Side-chain replacements in a nanobody designed against a Natrinema Roadblock/LC7 protein

The starting design is a 126-residue nanobody (VHH) that sets all three of its CDR loops against a Roadblock/LC7 family protein from Natrinema. The target sequence may represent a single domain of that protein. All structures and effects described here come from structure prediction, and no binding was measured.

Target sequence: MAAVQPLAEAFYTHITEFYPDARVFITPSGEIVMDYQGNASSGDALTREYNNIATEYAELIETEGAEPTTLIISPANVKVYVVESALRAYVNDEIDEQAFLETIEVKTSEQRDPAAGE

Starting design: QVQLVESGGGLVQAGGSLRLSCAASGNIYSQYTMGWYRQTPGSQRELVATIEIMFFGKAGNTNYVDSVKGRFTISGDNAKNTVYLQMSSLKPEDTAVYYCNLVEYDFFDKSDYNYWGQGTQVTVSS

Folding the sequences together gives this model.
């Protein structure tokens, strides 16, 4: 938590200029999470929104000289995962922006699959 | 798993002071609410005071039951995941078991989770 805190604070300060009611905090496992009410609910607009957040976050890591840390954001009814390994690769210029954005995983973790577990 | 350890209870004469401490340990979110509740035999636990703990260094919101306002002060030390209840001008009616509480919001299942300490006895004699 202590090592992740400066990045989480910088991200909170930046992102609340655009999403004033966003909640940013750190999970017990050390991921940064952003719980917020977004502007878009689905489709290309939603994808553009979380892609912009992910890109801004990656640029913040670079600007702050911070260790890359997984970011999970909650637009609409989904969880969007921007994982540490992809962030590291992008910040180190090992992949370009398009390849980075293609790594983003979208999950509806609040929904039960009827076949899951039973 | 979160564990809460209270300390600082005891016997004190009316008008006296005590300071309760509660340290949280384990893997927790960076933001949560901690507080103190109290209970006498035959009654339900009642809220005494709460404080929101935020890792950005801003003062968190506090809340007090009316009967302790001006006499009790809750404060936190975010670096130690510890909260304190400074109790002053104690009255016999403050006699109770005091329980530390921590509530955290789980981002993934969107639920609040409550954790409780074992309790510490405060006895105020006249």
């Amino acid at each position: 938590m202590a090592a992740v805190q400066p990045l989480a604070e910088a991200f909170y300060t930046h992102i609340t200029e655009f999403y004033p009611d966003a909640r940013v905090f750190i999970t017990p496992s050390g991921e940064i999470v952003m719980d917020y009410q977004g502007n878009a609910s689905s489709g290309d607009a939603l994808t553009r929104e979380y892609n912009n957040i992910a890109t801004e976050y990656a640029e913040l890591i670079e600007t702050e000289g911070a260790e890359p840390t997984t970011l999970i954001i909650s637009p609409a009814n989904v969880k969007v995962y921007v994982v540490e390994s992809a962030l590291r690769a992008y910040v180190n210029d090992e992949i370009d922006e398009q390849a980075f954005l293609e790594t983003i995983e979208v999950k509806t973790s609040e929904q039960r699959d009827p076949a899951a577990g039973e | 798993q979160v564990q809460l350890v209270e300390s600082g209870g005891g016997l004190v004469q009316a008008g006296g002071s005590l300071r309760l401490s509660c340290a949280a340990s384990g893997n927790i979110y960076s933001q949560y609410t901690m507080g103190w509740y109290r209970q006498t035999p035959g009654s339900q636990r009642e809220l005494v005071a709460t404080i929101e703990i935020m890792f950005f260094g801003k003062a968190g919101n506090t809340n007090y039951v009316d009967s302790v306002k001006g006499r009790f002060t809750i404060s936190g030390d975010n670096a130690k995941n510890t909260v304190y209840l400074q109790m002053s001008s104690l009255k016999p009616e403050d006699t109770a078991v005091y329980y530390c509480n921590l509530v955290e919001y789980d981002f993934f299942d969107k639920s609040d989770y409550n954790y409780w300490g074992q309790g510490t006895q405060v006895t105020v004699s006249s």

Residues are numbered sequentially along each chain, without an antibody numbering scheme. In CDR1, binder N27, Y29 and Q31 lie along target F25, T27 and P28, at the end of a strand and the adjoining loop, while binder S30 hydrogen bonds to the backbone of target I26. In CDR2, binder F55 and F56 sit between that strand and a target helix bearing Q5, A8, E9 and Y12. In CDR3, binder F107 and F108 cover the face of the target's sheet, and binder Y105 and K110 make a hydrogen bond and a salt bridge, respectively, with target D35. Each variant is built on and compared with the best design so far, called the template.

Per the model, replacing F with L at both positions 56 and 108 probably lowers affinity by a wide margin. In the template, binder F56 rests against target A8, E9, Y12 and V24, and binder F108 against target T27 and I72. The variant has no reliable bound pose. Leucine is hydrophobic but may cover these surfaces less well than a flat ring, although the loss cannot be assigned to either replacement.

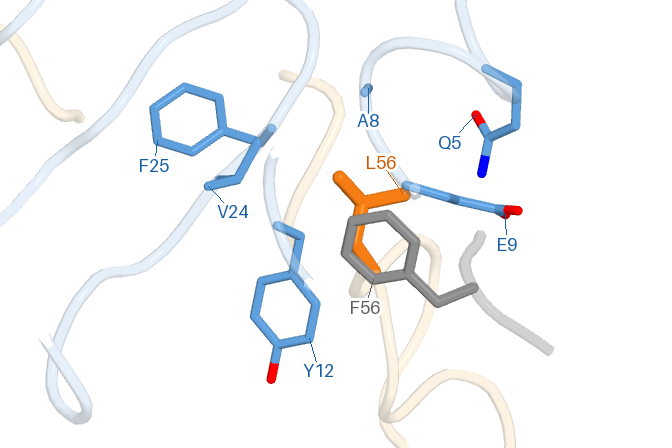
F to L at position 56 near target A8, E9, Y12 and V24, with the old side chain gray, the new one orange and target residues blue. Here and below, any dashes link polar atoms that lie close in one sampled model; the discussion ignores those that don't recur across predictions.

The variant with N to R at position 27 behaves in the prediction as a severely compromised binder. Binder N27 touches target P28 at the CDR1 edge of the site, and with arginine the complex cannot be placed with confidence. A long, charged side chain may fit poorly beside this loop, but so modest a contact does not explain the size of the loss.

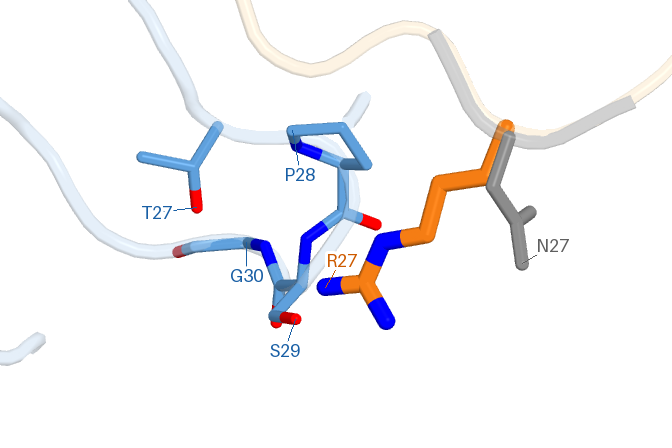
N to R at position 27, laid onto the earlier design's pose, near target T27, P28, S29 and G30.

With Y to N at position 29, binding drops sharply, per the model. The ring of binder Y29 spans target F25, T27 and P28, whereas the asparagine variant finds no dependable pose. A short amide probably cannot supply the surface that a ring offers to phenylalanine and proline.

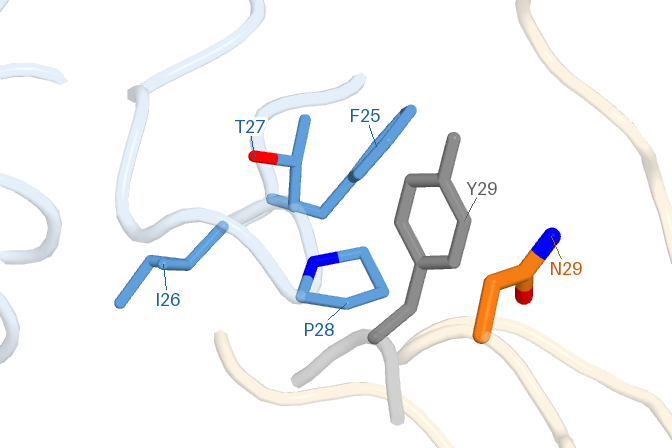
Y to N at position 29 beside target F25, T27 and P28.

After F to Y at position 107, predicted binding deteriorates greatly. Binder F107 sits among target F25, V33, D35, I72, S74 and K79, and adding a hydroxyl leaves the binding mode uncertain. Despite the polar neighbors, the site may lack the room or the geometry to satisfy that group.

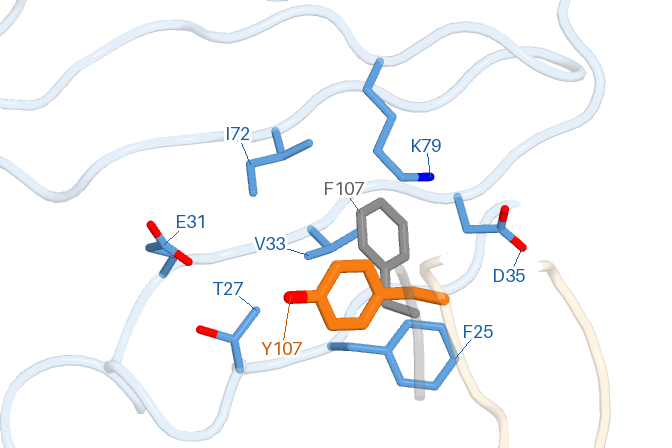
F to Y at position 107 among target F25, V33, D35, I72 and K79.

With Y to W at position 29, the binder is predicted to underperform the template badly. Tryptophan keeps the tyrosine's contacts with target F25, T27 and P28 and also reaches V33. Elsewhere, binder F108 gains a contact with target R112, but binder F107 loses target F25. The larger ring may intrude on the patch shared by CDR1 and CDR3, so that added contacts come at the cost of fit.

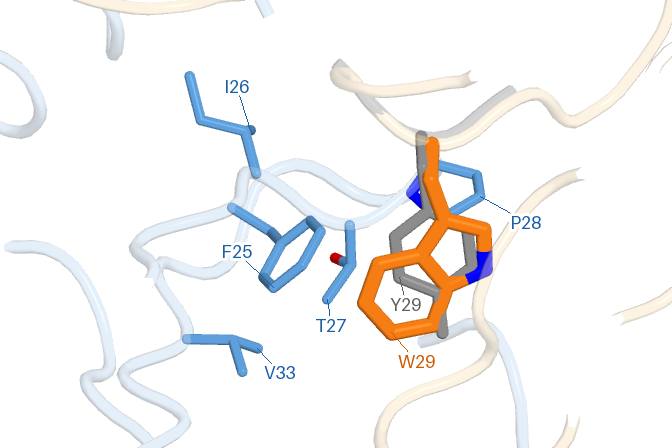
Y to W at position 29 near target F25, T27, P28 and V33.

Predicted binding after N to Y at position 27 together with Y to L at position 29 is much reduced. The template residues jointly cover target F25, T27 and P28, and the variant settles into no clear arrangement. A ring at position 27 does not appear to stand in for the one at position 29, though this variant cannot separate the two effects.

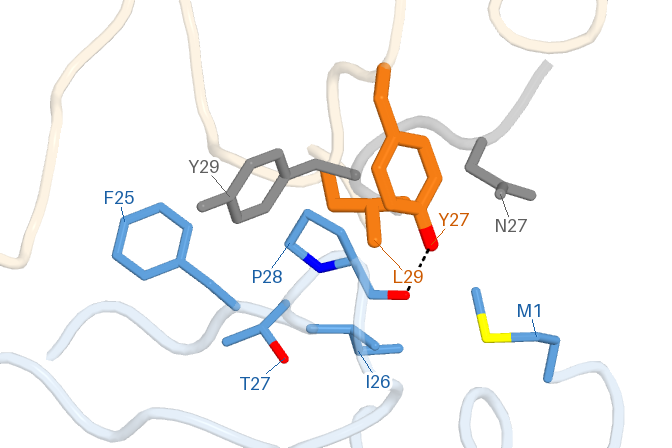
N to Y at position 27 and Y to L at position 29 near target F25, T27 and P28.

According to the model, I to T at position 28 combined with F to H at position 55 probably boosts affinity. Binder position 28 only grazes target M1, T27 and P28 with either residue, and threonine also brushes I26. Binder F55 lies against target Q5 and I26, whereas H55 lies against M1 and makes a hydrogen bond involving backbone with Q5. Neighboring binder F56 gains contacts with target Q5, F25 and I26. The smaller, polar ring may suit this end of the helix and let F56 settle closer to the strand, but neither replacement is tested alone. Both are carried into the template.

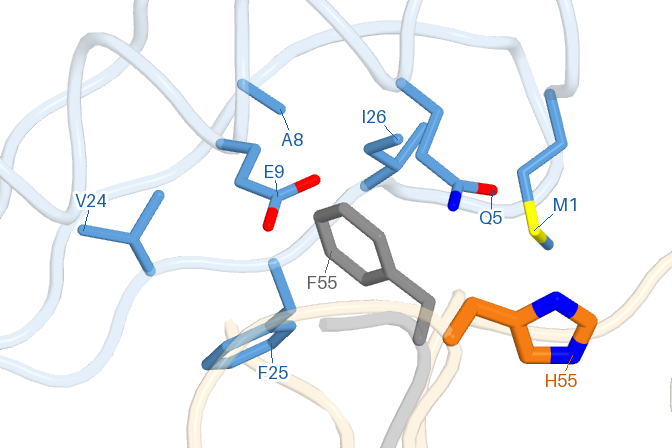
F to H at position 55 near target M1, Q5 and I26.

The variant with Y to L at position 29 and H to Y at position 55 is modelled as a far weaker binder. It removes the ring that covers target F25, T27 and P28 and enlarges the residue next to target M1 and Q5. No trustworthy pose results, and either replacement could be responsible.

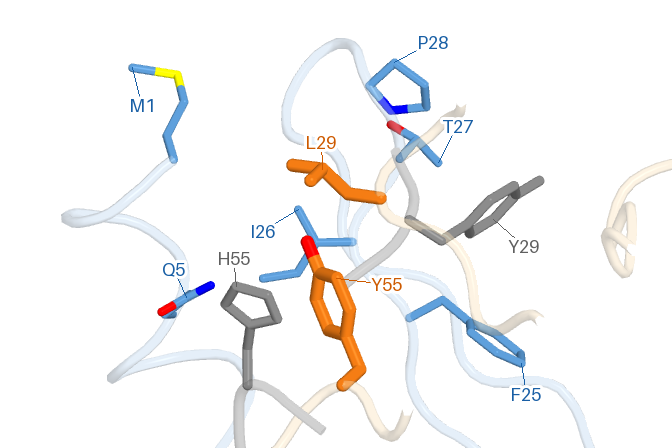
H to Y at position 55 and Y to L at position 29 near target M1, Q5, F25, T27 and P28.

With Y to W at position 105, binding rises, per the model. In the current template, binder Y105 hydrogen bonds to target R23 and D35 and leans on R23 and F25, while tryptophan makes only light contact with these residues. The salt bridge from binder K110 to target D35 also disappears, as do the contact of binder F107 with target M34 and a backbone hydrogen bond between binder F108 and target K79. The contacts do not explain the gain, though they suggest that these polar links are dispensable. W105 joins the template.

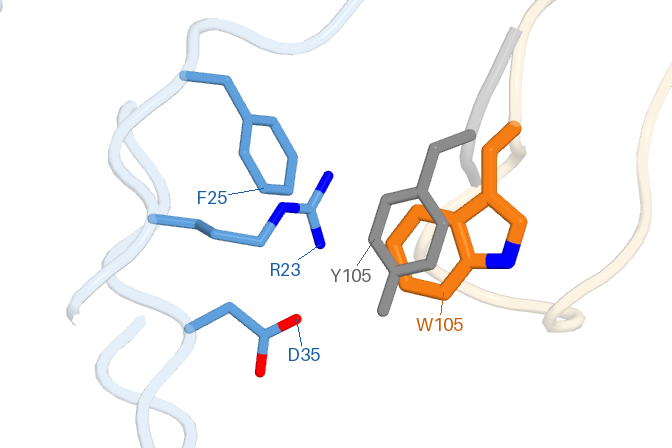
Y to W at position 105 near target R23, F25 and D35.

After S to Y at position 30 together with F to M at position 108, computed binding deteriorates severely. Binder S30 nestles against target M1 and I26, bonding to the I26 backbone through both its main chain and its hydroxyl, and binder F108 covers target T27 and I72. The variant's placement is unresolved. Tyrosine may be too large for so close an approach and methionine may cover less surface, but the two are confounded.

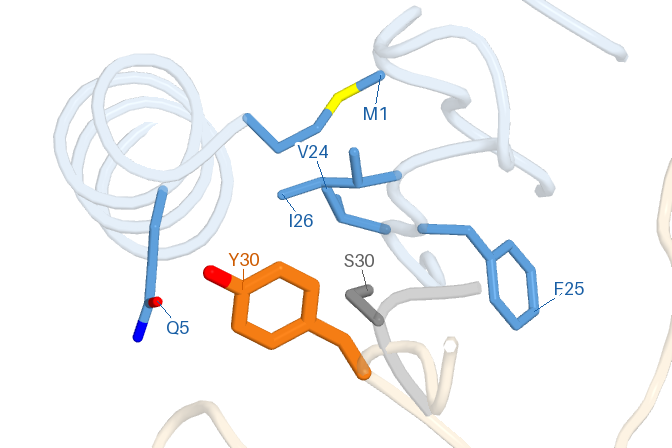
S to Y at position 30 near target M1, F25 and I26.

With Q to W at position 31 and G to V at position 57, the modelled binder falls far short of the template. Binder Q31 contacts target F25, whereas tryptophan contacts R23 instead. Binder G57 skims target Y12, and valine makes no consistent contact with the target. Leaving F25 could be costly, as could restricting the backbone next to binder F56, and their shares are unknown.

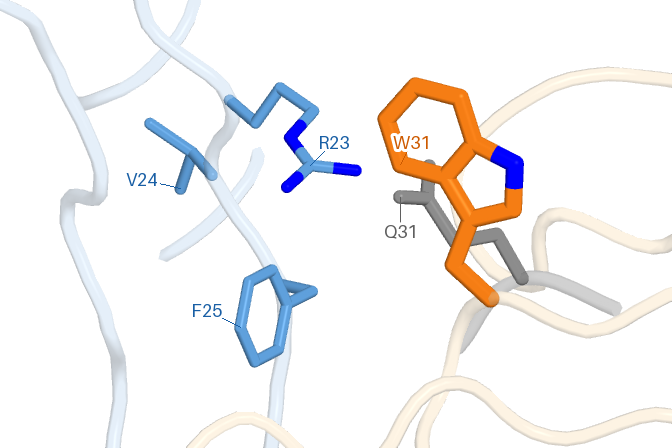
Q to W at position 31 near target R23, V24 and F25.

Predicted binding after W to D at position 105 is greatly reduced. Tryptophan lightly touches target R23, F25 and D35, and aspartate keeps only a glancing contact with R23, without a salt bridge. A negative charge near target D35 may be unfavorable. Since both tyrosine and tryptophan fare better, aromatic bulk may also help to support CDR3.

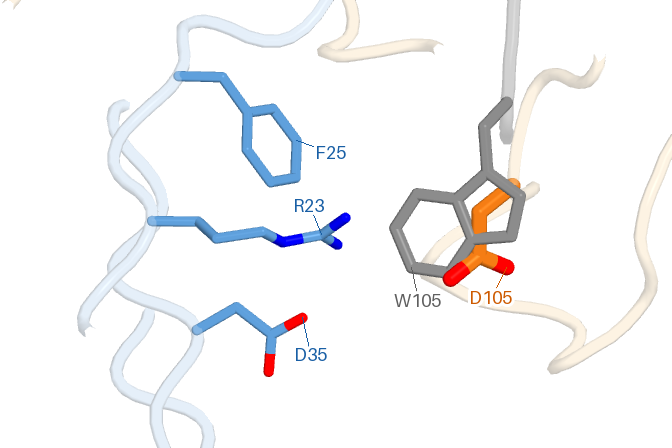
W to D at position 105 near target R23, F25 and D35.

Per the model, S to T at position 30 combined with H to S at position 55 probably lowers affinity substantially. Binder T30 keeps the hydrogen bonds to target I26 but loses contact with M1. Binder S55 touches target F25 in place of the histidine's interactions with M1 and Q5, and binder F56 loses target F25 and I26. Keeping the bonds to I26 is thus not enough, and the surrounding packing seems to matter, whichever replacement disturbs it.

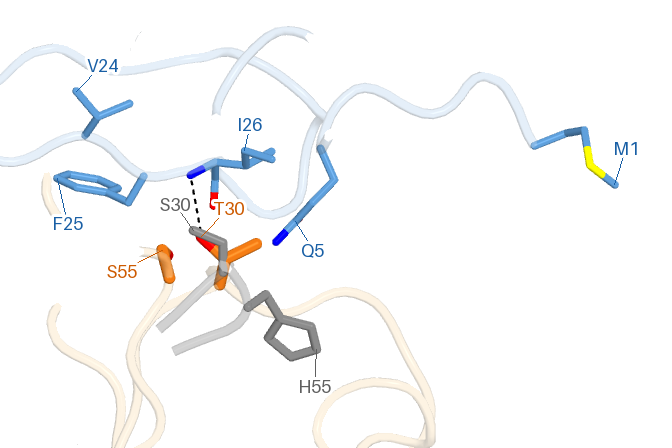
S to T at position 30 and H to S at position 55 near target M1, Q5, F25 and I26.

The variant with S to P at position 30 behaves in the model as a heavily compromised binder, with no well-defined pose. Proline has neither a backbone NH nor a hydroxyl, and it constrains the loop. It probably cannot reproduce the serine's hydrogen bonds to target I26.

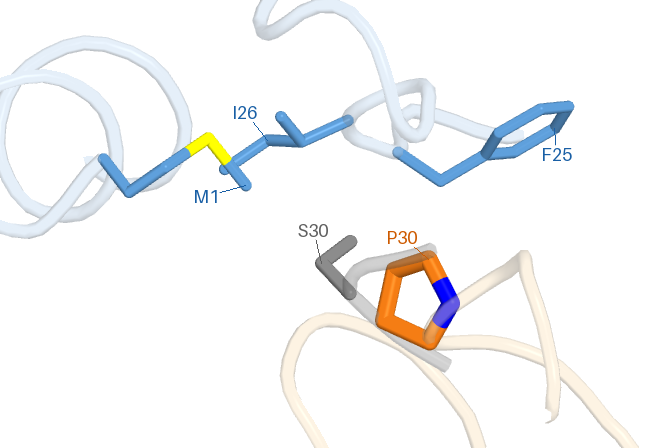
S to P at position 30 beside target M1, F25 and I26.

With Y to L at position 29 alone, binding drops steeply, per the model. The tyrosine's coverage of target F25, T27 and P28 gives way to an uncertain binding mode. This replacement could by itself account for both earlier paired variants containing it, so they say little about Y27 or Y55. Together with the asparagine and tryptophan results, it suggests a need for a ring of about tyrosine's size.

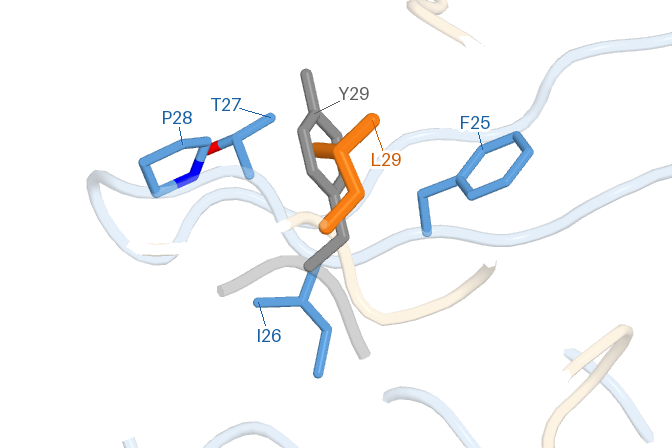
Y to L at position 29 beside target F25, T27 and P28.

After F to L at position 107, predicted binding deteriorates greatly. Phenylalanine fills the site formed by target F25, V33, D35, I72, S74 and K79, whereas leucine yields no credible pose. Given the similar result with tyrosine, the site appears to favor the shape of an unsubstituted phenyl ring.

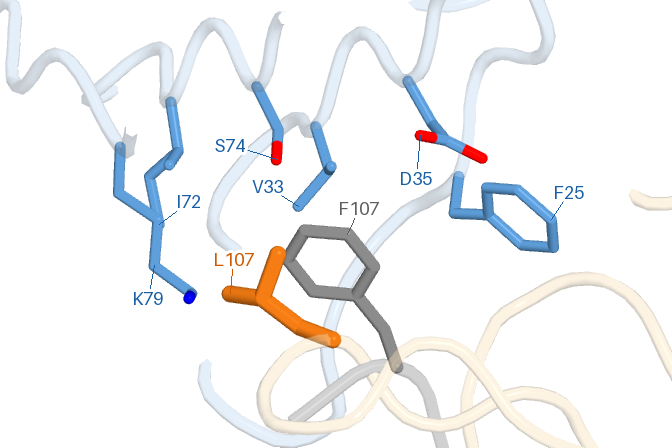
F to L at position 107 among target F25, V33, D35, I72, S74 and K79.

The best design overall carries I to T at position 28, F to H at position 55 and Y to W at position 105. It is predicted to bind far better than the starting design, and its interface is modelled with confidence.

Final design: QVQLVESGGGLVQAGGSLRLSCAASGNTYSQYTMGWYRQTPGSQRELVATIEIMHFGKAGNTNYVDSVKGRFTISGDNAKNTVYLQMSSLKPEDTAVYYCNLVEWDFFDKSDYNYWGQGTQVTVSS

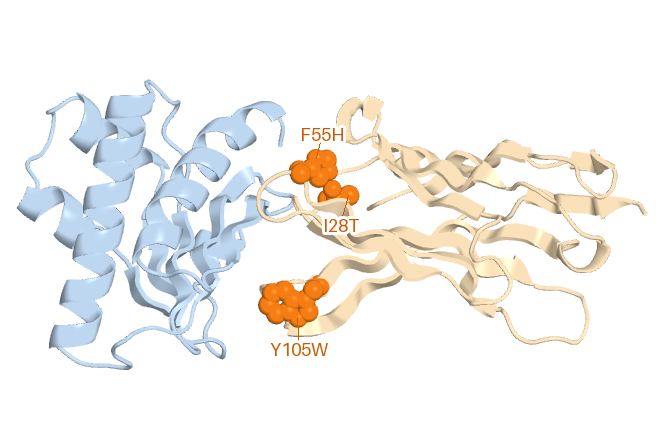
The whole final complex, with the target pale blue, the binder pale orange and the side chains that differ from the start as orange spheres.

The predictions favor a binder that surrounds target F25 and I26 with closely fitted rings. Single replacements support tyrosine at binder position 29, over target F25, T27 and P28, and phenylalanine at 107, beside target V33 and I72. They also support serine at 30, bonded to the target I26 backbone, asparagine over arginine at 27, and tryptophan at 105, despite its light contact. Evidence from paired replacements is less direct, but favors histidine at 55 near target M1 and Q5, along with threonine at 28, and keeping binder Q31, F56, G57 and F108. The changes to avoid are shrinking or enlarging the rings at 29 and 107, proline at 30, arginine at 27 and aspartate at 105. Throughout, the predictions appear to reward fit around the central strand more than additional contacts or a salt bridge to target D35.